Editing a minibinder against a bacterial CoA-binding domain-containing protein

The target is a bacterial CoA-binding domain-containing protein: MTEVVAIIGASEKPDRYANKGMHALQKHGHEVVLVNPFKKEVEGQTCLHSVVDYNEKIDTVTLYVNPKRFQDHIQDVIKAEPKRVIMNPGTENDEHQQVLEDARITVLRACTLVLLSTNQF

The starting binder is: DLLILLHQFVVKIADKLRKSGLSKKDFKKYEKVRQKFVNYLQENPKIDPKIAESFFKKSLSFAKKAGDQEAIDLAKNYFKRFKKLAAQ

Every structure and binding outcome here comes from prediction, and nothing has been measured.

Problem: The starting binder is the first template, the best design so far on which edits are made. What happens with lysine in place of Arg18, on its first helix?

Solution: The modelled interaction gets much weaker. The binder's Arg18 rests against the target's Arg109 despite their shared positive charge, and with lysine there is no reliable bound structure. Lysine keeps the charge, so arginine's flat guanidinium group, which can stack on another arginine, may be what matters.

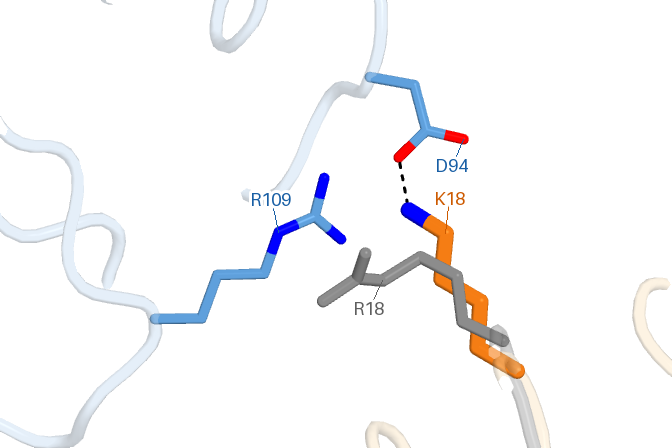
Lysine in place of Arg18 near target Asp94 and Arg109, with the old side chain gray, the new one orange and target residues blue. Here and below, any dashes link polar atoms that lie close in one sampled model; the description keeps to bonds found in a majority of the models.

Problem: What about phenylalanine in place of Ile4 and tyrosine in place of His7, both on the binder's first helix?

Solution: The pair is computed to be strongly unfavorable. In the template, Ile4 touches target Val114, and His7 lies against target Tyr17 and Cys111. The edited binder cannot be placed with confidence. Larger rings may crowd this surface, though either edit could be responsible.

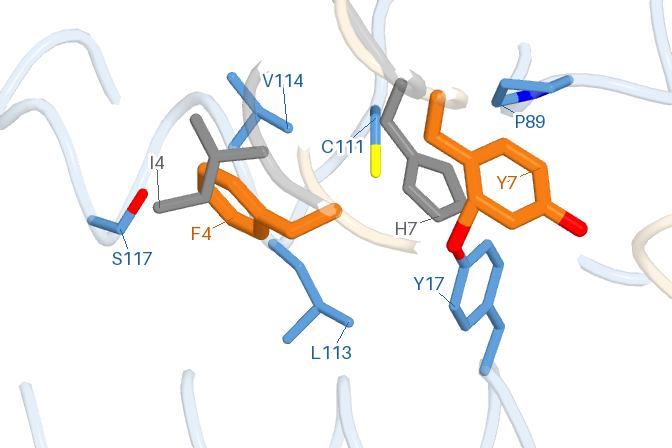
Phenylalanine in place of Ile4 and tyrosine in place of His7, with target Tyr17, Cys111 and Val114.

Problem: How does the binder fare with glutamate in place of Val38, on its second helix?

Solution: This edit is expected to hurt badly. Val38 sits against the target's Pro89, and the glutamate design finds no convincing position on the target. A likely reason is the cost of pulling a charged group out of water to face a nonpolar ring.

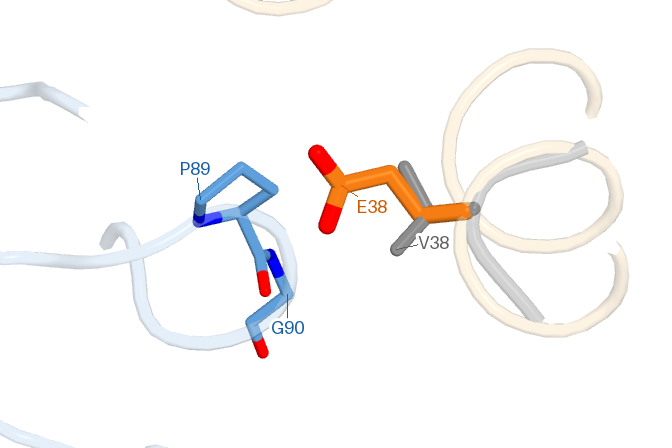
Glutamate in place of Val38, overlaid on the template's pose, with target Pro89 and Gly90.

Problem: What if the binder has asparagine in place of Arg18 and phenylalanine in place of Leu41?

Solution: The modelled interaction becomes far weaker. The template's Arg18 meets target Arg109, while Leu41, on the second helix, hydrogen bonds through its backbone to target Tyr17. The new complex is too uncertain to show what becomes of either contact.

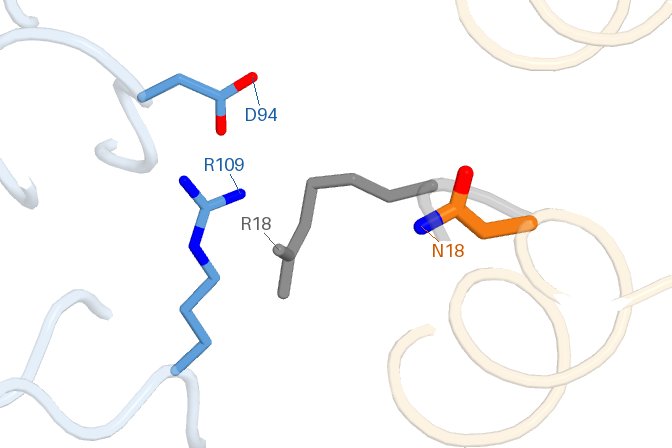
Asparagine in place of Arg18, with target Asp94 and Arg109.

Problem: And asparagine in place of Arg18 together with glutamate in place of Gln42, on the binder's second helix?

Solution: This combination is computed to be unfavorable. Asn18 trades the contact with target Arg109 for a hydrogen bond to target Asp94. Glu42 still touches target Tyr17, bonds to its backbone, and forms a salt bridge with target Arg16. The binder's His7 and Val11 gain contacts too. These gains do not explain the result, though losing Arg18 may outweigh them.

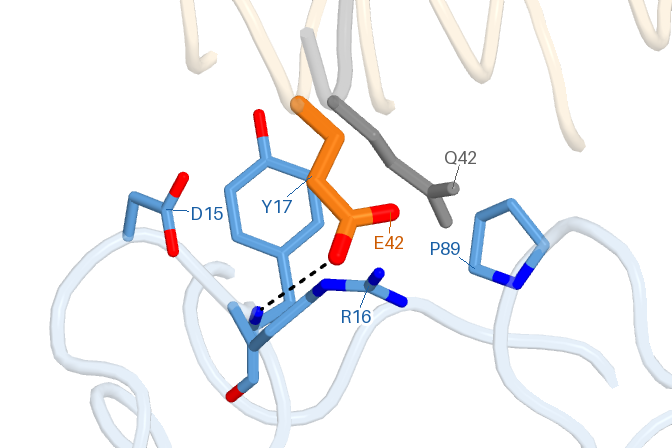
Glutamate in place of Gln42, with target Asp15, Arg16 and Tyr17.

Problem: What comes of methionine in place of His7 and, on the binder's second helix, arginine in place of Gln35?

Solution: The modelled interaction gets stronger, and this design becomes the template. Met7 keeps histidine's contacts with target Tyr17 and Cys111 and also reaches target Pro89. Arg35 gives up glutamine's hydrogen bond to target Glu92 without finding a lasting partner, while binder Gln42 now touches target Arg16. A flexible nonpolar chain at position 7 plausibly suits this patch, but the edits are not tested separately.

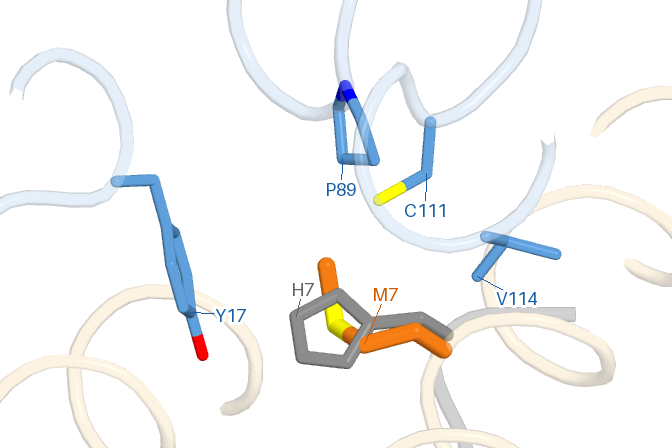
Methionine in place of His7, with target Tyr17, Pro89 and Cys111.

Problem: How does the new template respond to glutamate in place of Arg18 and glutamate in place of Gln42?

Solution: Together they are expected to hurt a great deal. Arg18 lies against target Arg109, and Gln42 against target Arg16 and Tyr17. Acids facing arginines look complementary, yet no dependable complex emerges. Charge matching alone appears to be a poor guide here.

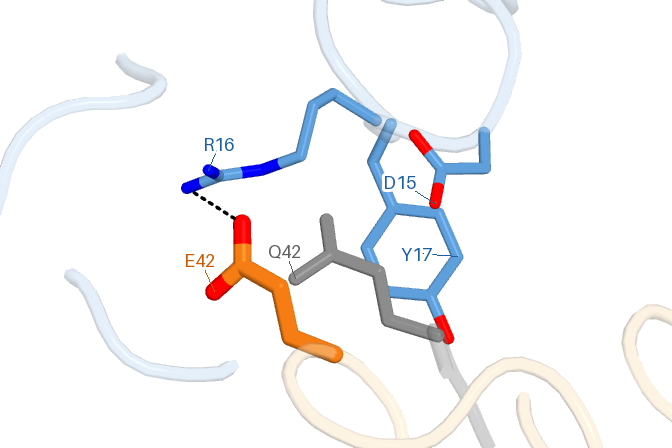
Glutamate in place of Gln42, beside target Asp15, Arg16 and Tyr17.

Problem: What do glutamate in place of Met7 and alanine in place of Val38 do to the binder?

Solution: They make the modelled interaction much weaker. Both original residues touch target Pro89, and Met7 also meets target Tyr17 and Cys111. After the edits, the binder's placement is uncertain. Adding a charge while trimming a nearby side chain probably undermines this nonpolar cluster.

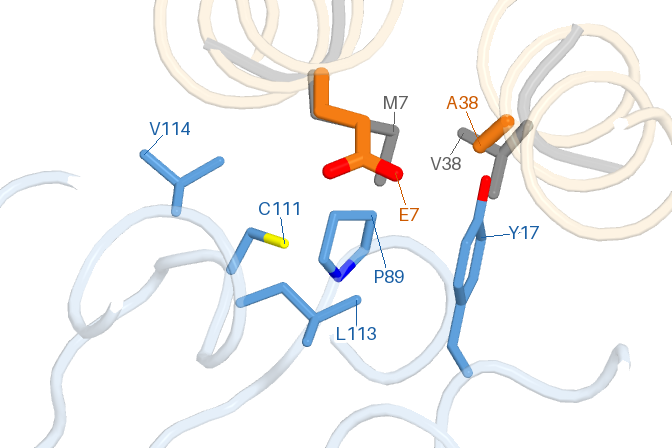
Glutamate in place of Met7 and alanine in place of Val38, overlaid on the template's pose, with target Tyr17, Pro89 and Cys111.

Problem: What about phenylalanine in place of Met7 and leucine in place of Gln8, neighbors on the binder's first helix?

Solution: The pair is computed to be highly unfavorable. Phe7 reaches the same target residues as methionine, but Leu8 only grazes target Val114, where Gln8 sits snugly. Binder Val10 loses target Pro89, and binder Gln42 loses target Arg16. The rigid ring may nudge the binder out of position, although leucine could also contribute.

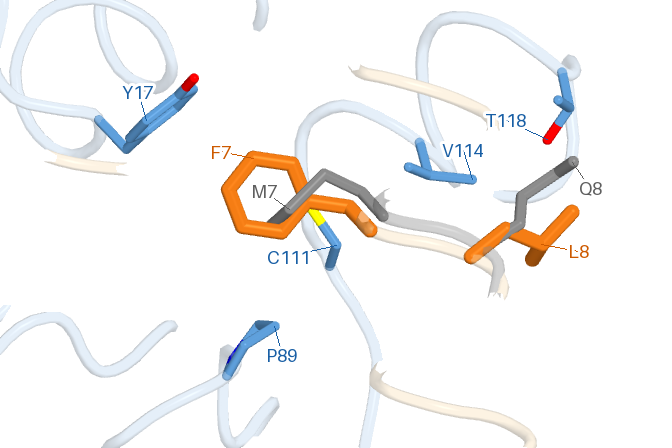
Phenylalanine in place of Met7 and leucine in place of Gln8, with target Tyr17, Pro89, Cys111 and Val114.

Problem: What happens with methionine in place of Val11 on the binder's first helix and tyrosine in place of Arg34 on its second?

Solution: The modelled interaction gets far weaker. Met11 keeps target Ala110 and adds target Cys111, while Tyr34 replaces a salt bridge to target Glu92 with packing and a hydrogen bond. Binder Leu41 gains packing against target Tyr17, but binder Gln42 leaves target Arg16. The lost salt bridge is a plausible cause, though not an isolated one.

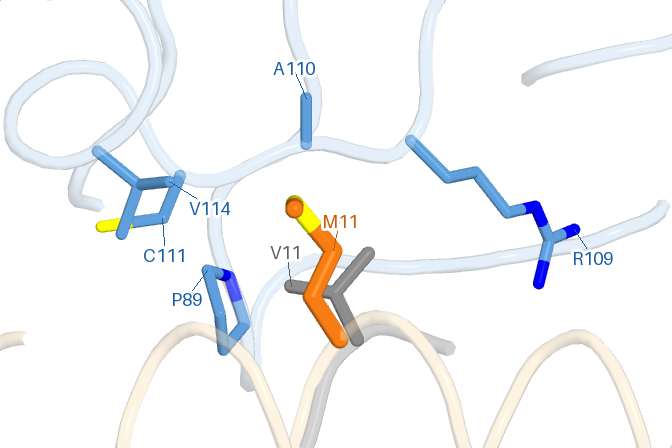
Methionine in place of Val11, with target Pro89, Ala110 and Cys111.

Problem: What is the effect of tyrosine in place of Leu3, near the start of the binder's first helix?

Solution: The edit is computed to be roughly neutral and is not kept. Leu3 only brushes target Tyr17, and tyrosine makes no lasting contact, so there seems to be little to lose.

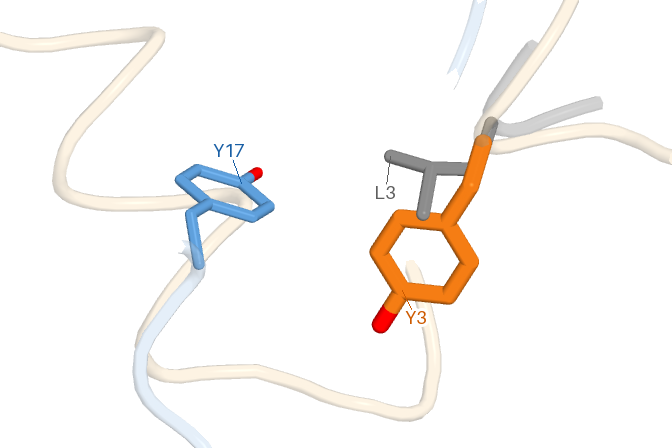
Tyrosine in place of Leu3, with target Tyr17.

Problem: How does the binder fare with leucine in place of Met7 and aspartate in place of Gln42?

Solution: The modelled interaction gets much stronger, and both edits enter the template. Leu7 holds target Tyr17 and Cys111 but lets go of target Pro89. Like glutamine, Asp42 lies against target Arg16 and Tyr17 and bonds to the latter's backbone, while its own backbone hydrogen bond moves from Tyr17 to Arg16. Binder Ile4 and Leu41 gain packing against target Ser117 and Tyr17, respectively. Shorter side chains may let the helices settle closer, and an acid may suit the nearby arginine, but the credit belongs to the pair.

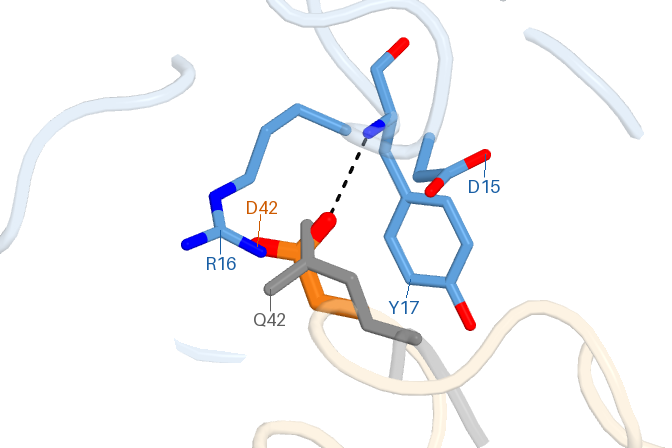
Aspartate in place of Gln42, with target Asp15, Arg16 and Tyr17.

Problem: What if the binder has glycine in place of Leu41?

Solution: This edit is expected to help, and it joins the template. Glycine loses leucine's packing against target Tyr17 but keeps the backbone hydrogen bond to it. Binder Val11 now touches target Cys111, and binder Arg35 meets target Gly90 and bonds to the backbone of target Glu92. Glycine usually destabilizes a helix, but here removing bulk may allow a better fit elsewhere.

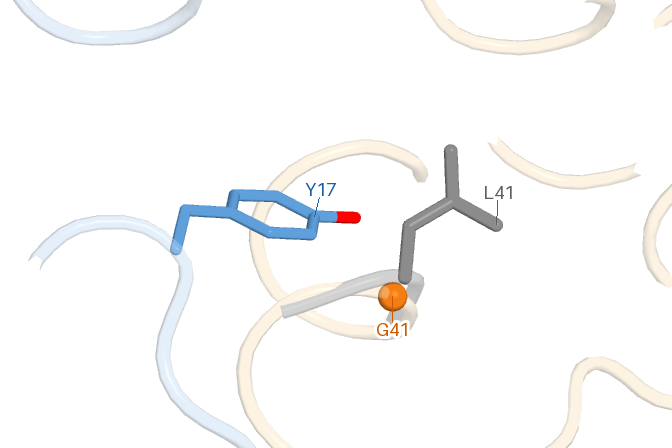
Glycine in place of Leu41, with target Tyr17.

Problem: Next door on the binder, what does phenylalanine in place of Asp42 do?

Solution: It is computed to be strongly unfavorable. Phe42 still touches target Tyr17 but loses aspartate's hydrogen bonds to it and the contact with target Arg16. Binder Leu7 also leaves that tyrosine, and binder Arg35 loses a salt bridge to target Glu92. This single edit suggests that a small polar residue here helps seat both helices.

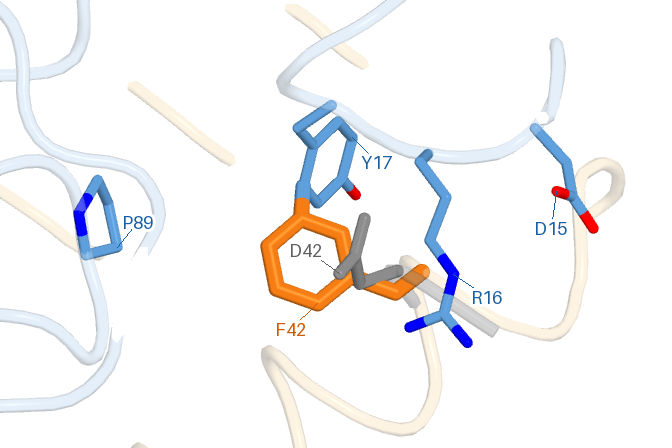
Phenylalanine in place of Asp42, with target Arg16, Tyr17 and Pro89.

Problem: What comes of phenylalanine in place of Ile13 on the binder's first helix and leucine in place of Arg35 on its second?

Solution: The modelled interaction stays about the same, and the template is unchanged. Neither residue at position 13 steadily touches the target. Leu35 only skims target Gly90 and drops arginine's bonds to target Glu92. In possible compensation, binder Val11 gains target Pro89, and binder Glu31 no longer sits close to the like-charged Glu92.

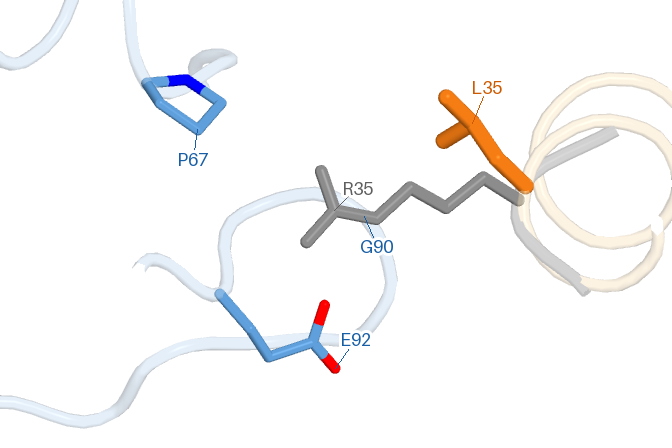
Leucine in place of Arg35, with target Pro67, Gly90 and Glu92.

Problem: What about alanine in place of Leu7 and, on the binder's second helix, aspartate in place of Glu31?

Solution: These edits are expected to hurt severely. Leu7 fills the space by target Tyr17 and Cys111, Glu31 lies near target Glu92, and the edited design has no trustworthy bound arrangement. Since aspartate keeps the charge, lost nonpolar bulk is the likelier cause, though this is unproven.

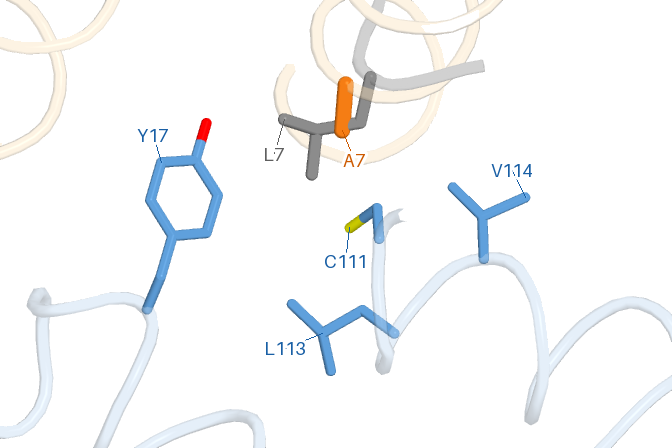
Alanine in place of Leu7, with target Tyr17, Cys111, Leu113 and Val114.

Problem: What happens to the binder with glutamine in place of Arg35 and glutamine in place of Asp42?

Solution: The modelled interaction gets weaker. Gln35 loses hold of target Gly90 and Glu92. Gln42 keeps only its packing against target Tyr17, without the hydrogen bonds or the contact with target Arg16, and binder Leu3 slips off that tyrosine. Because the previous design tolerates losing Arg35, position 42 probably matters more.

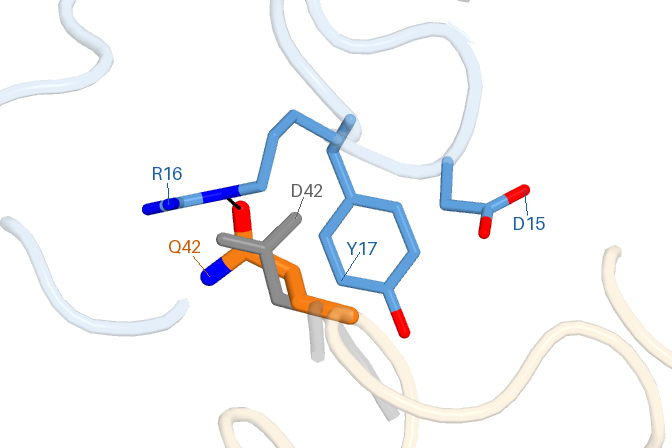
Glutamine in place of Asp42, with target Asp15, Arg16 and Tyr17.

The best design overall has leucine in place of His7, arginine in place of Gln35, glycine in place of Leu41 and aspartate in place of Gln42. Its modelled interaction is much stronger than the starting binder's, and its interface is predicted with confidence.

Its sequence is: DLLILLLQFVVKIADKLRKSGLSKKDFKKYEKVRRKFVNYGDENPKIDPKIAESFFKKSLSFAKKAGDQEAIDLAKNYFKRFKKLAAQ

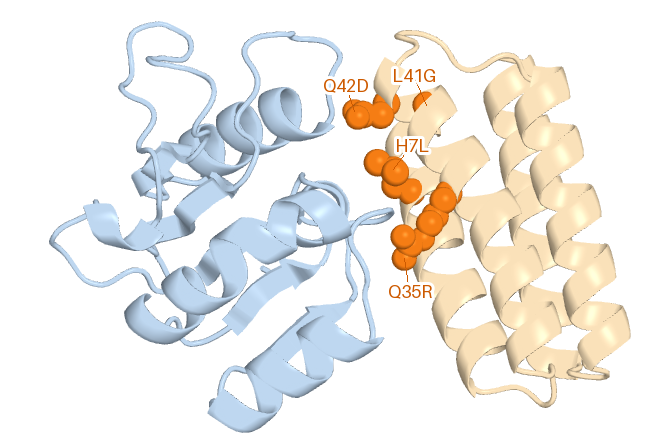
The whole final complex, with the target pale blue, the binder pale orange and the side chains that differ from the start as orange spheres.

For this target, the predictions favor a binder with medium-sized nonpolar side chains at the center of the interface. The binder's Leu7 meets target Tyr17 and Cys111, its Val10 and Val38 cover target Pro89, its Val11 meets target Ala110 and Cys111, and its Ile4 reaches target Leu113 and Ser117.

Around that center, they favor a short, hydrogen-bonding aspartate at binder position 42, beside target Arg16 and Tyr17, and glycine at 41, where the backbone makes the contact. They also favor keeping binder Arg18 against target Arg109 despite the like charges, and probably binder Arg34 for its salt bridge to target Glu92. Binder positions 3, 13 and 35 appear more forgiving.

The clearest things to avoid in the binder, each computed to be unfavorable alone, are lysine at 18, glutamate at 38 and phenylalanine at 42. The predictions also disfavor a large aromatic, acidic or very small residue at position 7, although that evidence comes entirely from paired edits.